# Fitting a helical minibinder to an iron-sulfur protein

A cysteine in a surface loop marks this site on a bacterial 2Fe-2S iron-sulfur cluster binding domain-containing protein. The site also includes a valine and leucine patch that leads into an acidic helix.

Target sequence: MLPPGSLHLERFRAPDRPGLPPSDGGFEVELRRTGTTLRVPPDRTLLDVVREAVPGVPSSCEQGVCGTCETKVLAGTPDHHDVLLTDEEREEGTTMMICVGRSRSARPTLDL

Starting binder, 63 residues: NYYYKYKKIKELKKIIYNLKKRVRKIYIKNILKGKLTEKIIKKFKLLIKILFYFIKQFYKVLQ

A model of the two together, with the target as the first chain:
Amino acid sequence: MLPPGSLHLERFRAPDRPGLPPSDGGFEVELRRTGTTLRVPPDRTLLDVVREAVPGVPSSCEQGVCGTCETKVLAGTPDHHDVLLTDEEREEGTTMMICVGRSRSARPTLDL
Amino acid sequence: NYYYKYKKIKELKKIIYNLKKRVRKIYIKNILKGKLTEKIIKKFKLLIKILFYFIKQFYKVLQ
């Protein structure tokens, strides 16, 4: 965990999400190469859920600042909460930091 | 133990490599092309700060 108050890391979160959360607060994720679909409830991170099916998924800071959890998005619209992606990259929606990112669509597909 | 130190070094190398790539991408796609919006400049500076933080952590592990 990165310490609060570091001048090099002034923010630990992306800007607030636009719009309202999904009605139940959760979403489903398809793991294309694994061949399964998982439910990500509102109280669990996408990373933690994915690790149950794919134990080798890398992570380090788990705060959206290091990029270790960056994962290709094959379909769907991510809800980004990292500090690394540019606005252009966020709009393209072809990658995301699964440690802090969620989904605006009901069933995104990850290249996992 | 040597295994944990080696694993940490490998982890930090990957982080640093990926952050350098992101810094380079912003510079080439935006700053070199004269796209100097406040948002782009702020993102560039932030990524540089994060990169240097992890470089410092890497050298701490090496001792």

Binder helix 1 runs from that cysteine, target C66, to target E88 and E89, while helix 2 meets target L9, C66 and V83 through D87. All structures and binding changes here come from a model's assessment of each variant's interface, not from measurement. Each step mutates the baseline, meaning the best binder so far.

## Step 1

Q: What does I50N+F54M, in helix 2, do?

A: The pair is predicted to be severely damaging. In the baseline, I50 grazes target V65, V83 and L84, and F54 rests against target C66. The variant has no reliable placement on the target. A polar amide among hydrophobic neighbours could be responsible, as could losing the aromatic ring.

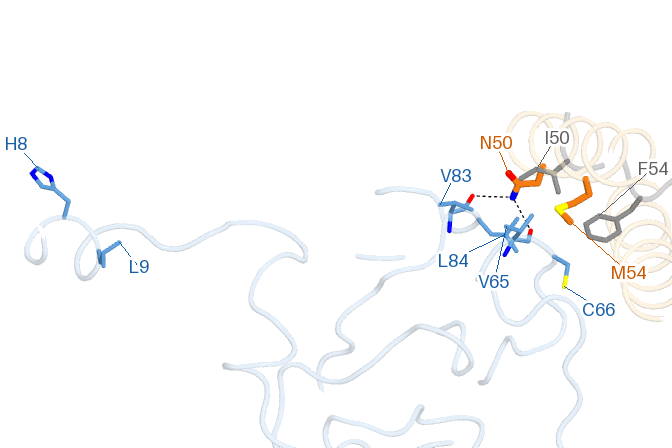
I50N+F54M, with old side chains in gray, new ones in orange, and target residues including V65, C66 and L84 in blue. Each close-up shows one of several predicted models, with close polar atoms joined by dashes; only those that persist from model to model count as bonds in the text.

## Step 2

Q: How does K39R+L47F fare in helix 2?

A: Heavy damage is predicted, and the binding arrangement becomes uncertain. Beforehand, K39 forms a salt bridge with target D87, and L47 sits against target L84. Arginine keeps the charge, so the bulkier phenylalanine is a plausible cause, but this step cannot separate the two.

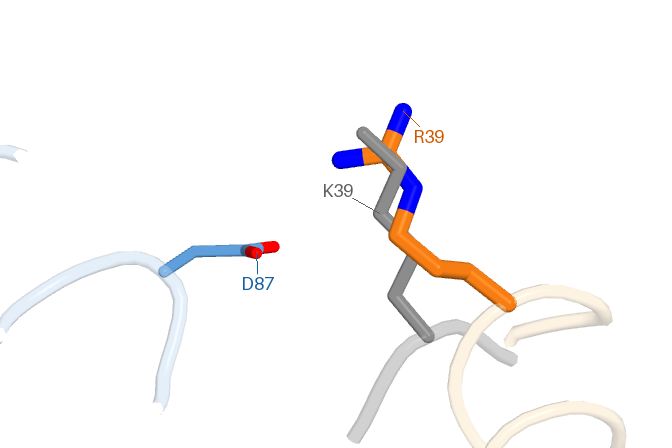
The K39R mutation beside target D87.

## Step 3

Q: What follows from R22Y+L46R, one mutation in each helix?

A: This is predicted to be very damaging. Baseline R22 makes salt bridges with target E70 and E89, while L46 just brushes target V83. The variant cannot be placed with confidence. Tyrosine removes a charge suited to the glutamates, and arginine adds one beside a valine; either might be costly.

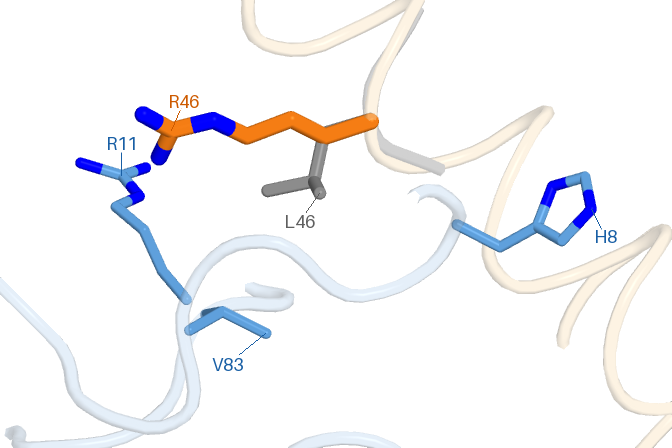
The L46R mutation with target H8, R11 and V83.

## Step 4

Q: What happens when E11R reverses a charge in helix 1?

A: The reversal is predicted to be damaging. Like glutamate, arginine lies against target S60, and it adds a hydrogen bond to that residue's backbone. Binder N18 and L19 pick up target T68 and C66, respectively. However, binder K29 loses its salt bridge to target E88, and F54 leaves target C66. These losses may outweigh the gains.

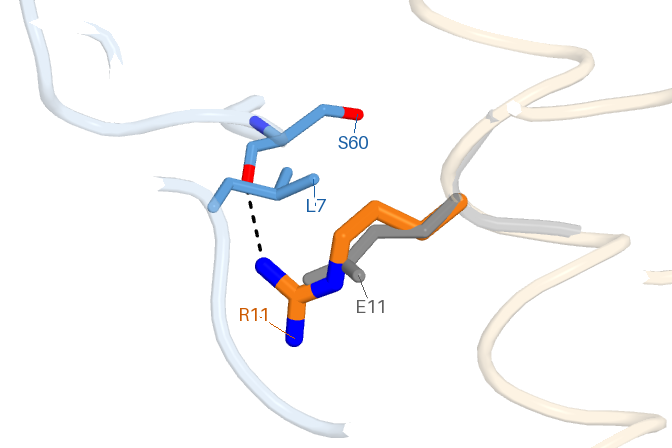
E11R near target L7 and S60.

## Step 5

Q: How does helix 2 respond to I50R?

A: Predicted binding suffers severe damage, and no dependable complex emerges. Although I50 only skims target V65, V83 and L84, those hydrophobic surroundings probably leave a long, charged side chain without room or a partner. Even a light contact can restrict what fits.

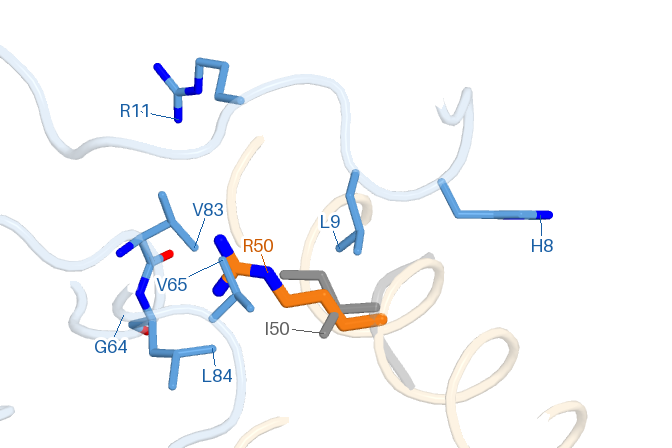
I50R among target residues including R11, V65, V83 and L84.

## Step 6

Q: What is the effect of N30Y, in helix 1?

A: The mutation is predicted to be advantageous. N30 has no consistent contact with the target, whereas tyrosine forms a hydrogen bond with target E88. Its longer side chain likely brings a hydroxyl within reach of the acidic helix. N30Y joins the baseline.

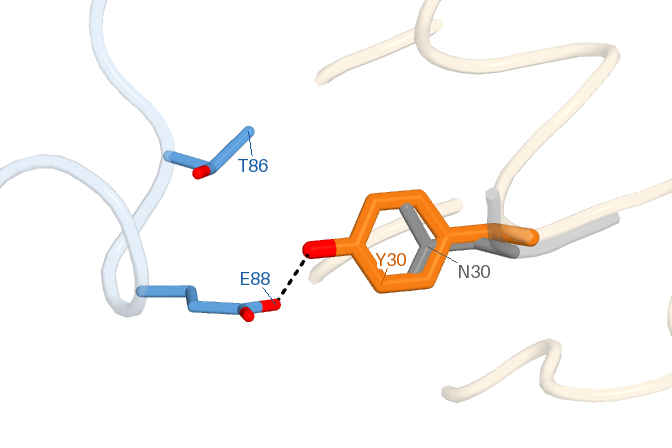
N30Y with target T86 and E88.

## Step 7

Q: What comes of R22M+F54G, which spans both helices?

A: The combination is predicted to be highly damaging, leaving the binder's position unresolved. In the new baseline, R22 pairs with target E70 and E89 and leans on L84, while F54 covers target V65 and C66. Methionine cannot form salt bridges, and glycine removes the ring and tends to loosen helices. Both may contribute.

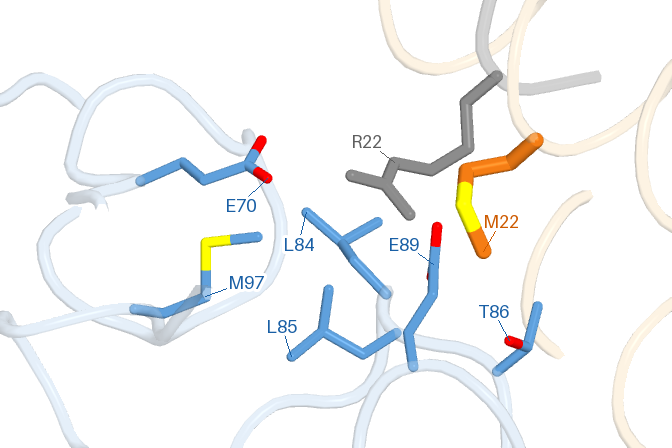
The R22M mutation amid target residues including E70, L84 and E89.

## Step 8

Q: How does E11K, in helix 1, compare with the baseline?

A: It is predicted to be damaging. Lysine still touches target S60 but lacks the hydrogen bond that E11 makes there. Binder K14 and N18 gain contact with target T68, and I15 with target S60, while F54 loses target C66. Both positive replacements for E11 cost that F54 contact, suggesting that they shift the binder unfavorably.

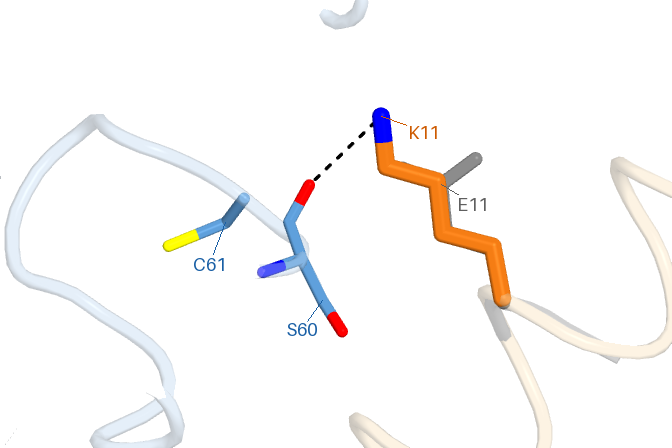
E11K beside target S60 and C61.

## Step 9

Q: What does exchanging one basic residue for another, R22K, do in helix 1?

A: Severe damage is predicted. R22 engages target E70, E89 and L84, but with lysine there is no trustworthy binding arrangement. Positive charge alone seems insufficient. Arginine's broad guanidinium group can probably span the glutamates in a way that lysine's single amino group cannot.

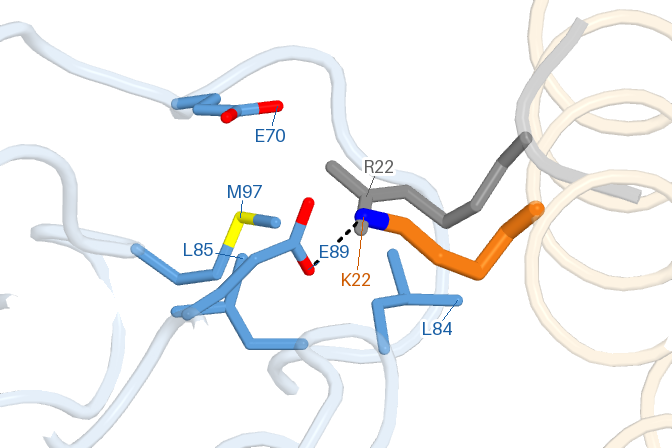
R22K with target E70, L84, L85, E89 and M97.

## Step 10

Q: How does L47I, in helix 2, turn out?

A: It is predicted to be tolerated, with essentially no change. Isoleucine keeps the contact with target L84, presumably because it matches leucine in size and hydrophobicity. Binder I15 gains contact with target S60, L19 meets target L84, and R22 hydrogen-bonds to the L84 backbone. These additions bring no clear benefit, and the baseline keeps L47.

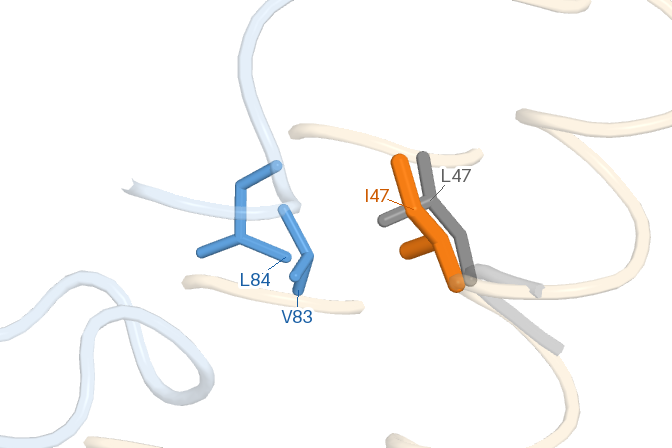
L47I next to target V83 and L84.

## Step 11

Q: What happens when R22F+K25Y puts two aromatic rings on helix 1?

A: The pair is predicted to be strongly damaging. Baseline R22 and K25 both form salt bridges with target E89, and R22 also reaches target E70. The variant's placement is uncertain. Neutral rings likely leave these glutamates without partners, though the share due to K25Y is unknown.

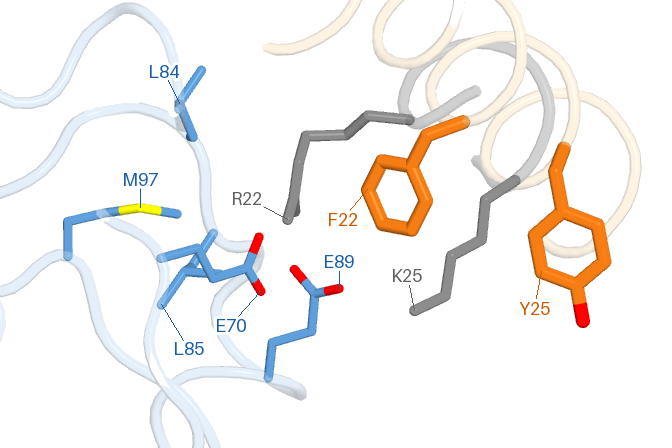
R22F+K25Y with target residues including E70, L84 and E89.

## Step 12

Q: What does R22W do on its own?

A: Tryptophan is predicted to be very damaging, and no credible complex results. It offers ample surface for target L84 but cannot replace arginine's salt bridges to target E70 and E89. Together with R22K, this suggests that the position needs arginine's shape as well as its charge.

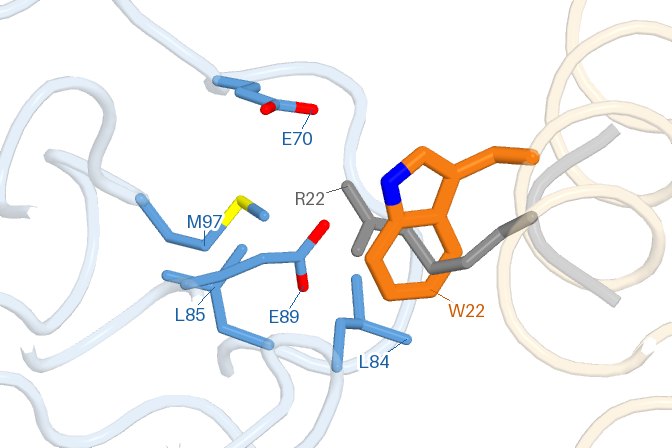
R22W among target E70, L84, L85, E89 and M97.

## Step 13

Q: What is the result of K39R alone, in helix 2?

A: This mutation is predicted to be tolerated, leaving the design about level. Either side chain forms a salt bridge with target D87, so a positive charge seems sufficient here. That points toward L47F as the problem in step 2, although the baseline has since changed. K39 stays.

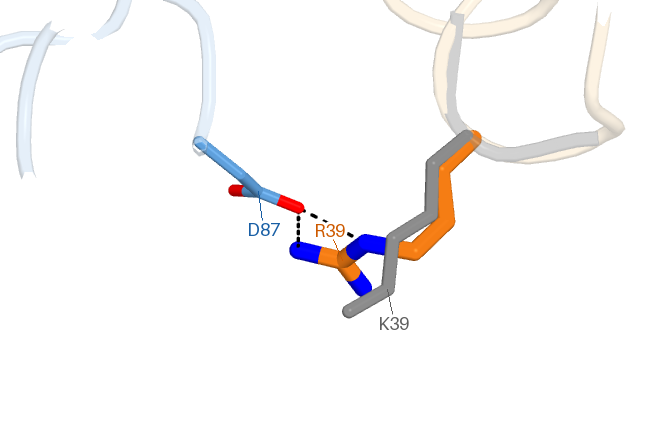
K39R alongside target D87.

## Step 14

Q: How does K43R+L46P affect helix 2's side of the interface?

A: The predicted effect is severely damaging. K43 hydrogen-bonds to the backbone of target V83 and L85 and rests on T86, despite the like charge of target R90 nearby. L46 lightly touches target V83. The variant finds no convincing position. Proline may distort the helix, or arginine may fit the backbone site poorly.

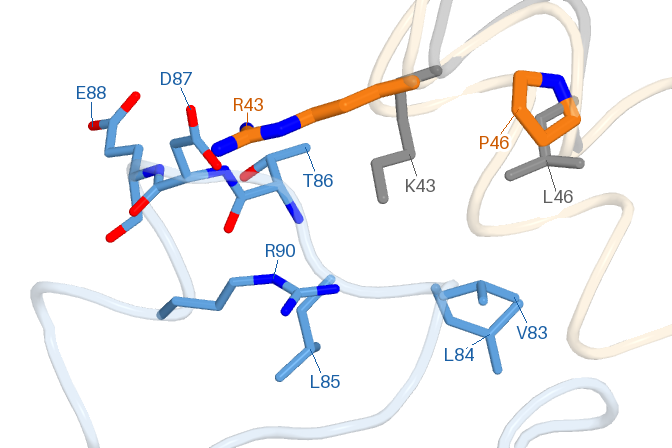
K43R+L46P with target residues including V83, L85, T86 and R90.

## Step 15

Q: Where does I26S+I50L, one mutation per helix, leave the design?

A: Major damage is predicted, with no reliable bound structure. Baseline I26 sits against target T86, and I50 grazes target V65, V83 and L84. Serine gives up hydrophobic surface and leucine changes the branching, but these modest contacts do not readily explain so large an effect.

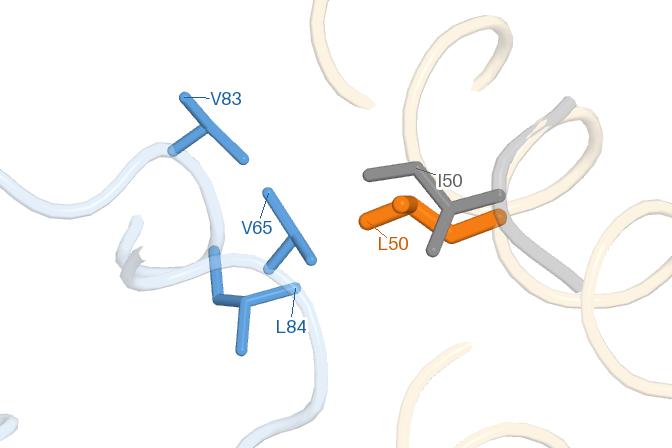
The I50L mutation near target V65, V83 and L84.

## Step 16

Q: What does N18A+K29R do in helix 1?

A: The pair is predicted to be advantageous. N18 has no steady partner, whereas alanine settles against target G67 and T68. R29 keeps lysine's salt bridge with target E88, lies along that residue and also bridges to target E92. A small side chain may suit the loop, and a broad cation the acidic helix, but neither mutation can be credited alone.

Elsewhere, binder I15 gains target S60, L19 gains target C66, and Y30 hydrogen-bonds to target T86. Packing is lost from binder E11, I26 and F54 to target S60, T86 and C66, respectively. Both mutations enter the baseline.

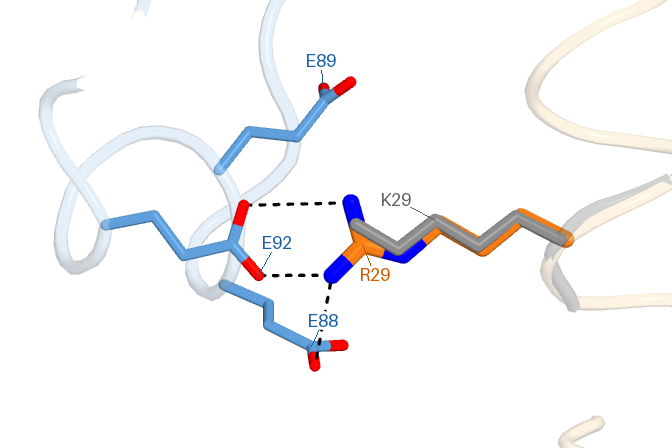
The K29R mutation with target E88, E89 and E92.

## The resulting design

The best design overall is N18A+K29R+N30Y. Its interface is confidently modelled, and its predicted binding is far better than that of the starting binder.

Final sequence: NYYYKYKKIKELKKIIYALKKRVRKIYIRYILKGKLTEKIIKKFKLLIKILFYFIKQFYKVLQ

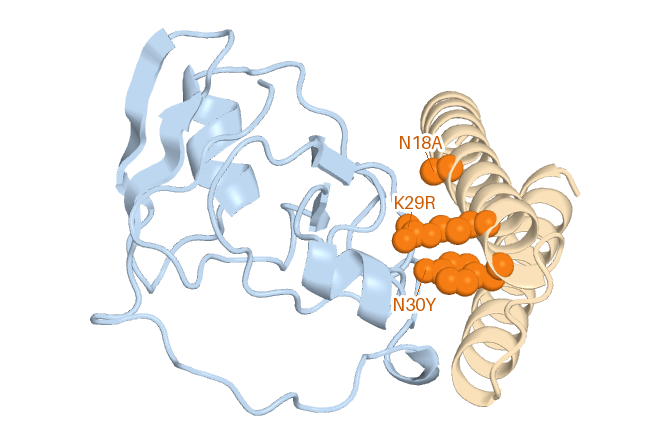
The whole final complex, with the target in pale blue, the binder in pale orange and the N18A+K29R+N30Y side chains as orange spheres.

## What this target wants

Against the acidic surface, the predictions favor arginine at binder position 22, bridging target E70 and E89. Every variant that replaces it fares far worse, even with lysine. They also favor Y30, which hydrogen-bonds to target T86 and E88, and the combination of small A18 against the loop with R29 at target E88 and E92. Either lysine or arginine serves at position 39, opposite target D87.

Along helix 2, the favored design keeps K43 on the backbone of target V83 and L85, and leucine at 47 against target L84, where isoleucine is also tolerated. Binder I50, Y53 and F54 supply hydrophobic cover for target L7, L9, F12 and V65. From helix 1, I15 and L19 cover target C66, and E11 hydrogen-bonds to target M1 and S60.

The predictions argue against a positive charge at binder position 11 and against arginine at 50. Phenylalanine at 47, proline or arginine at 46, and replacements for K25, I26, K43 or F54 also warrant caution, though they appear only in damaging pairs.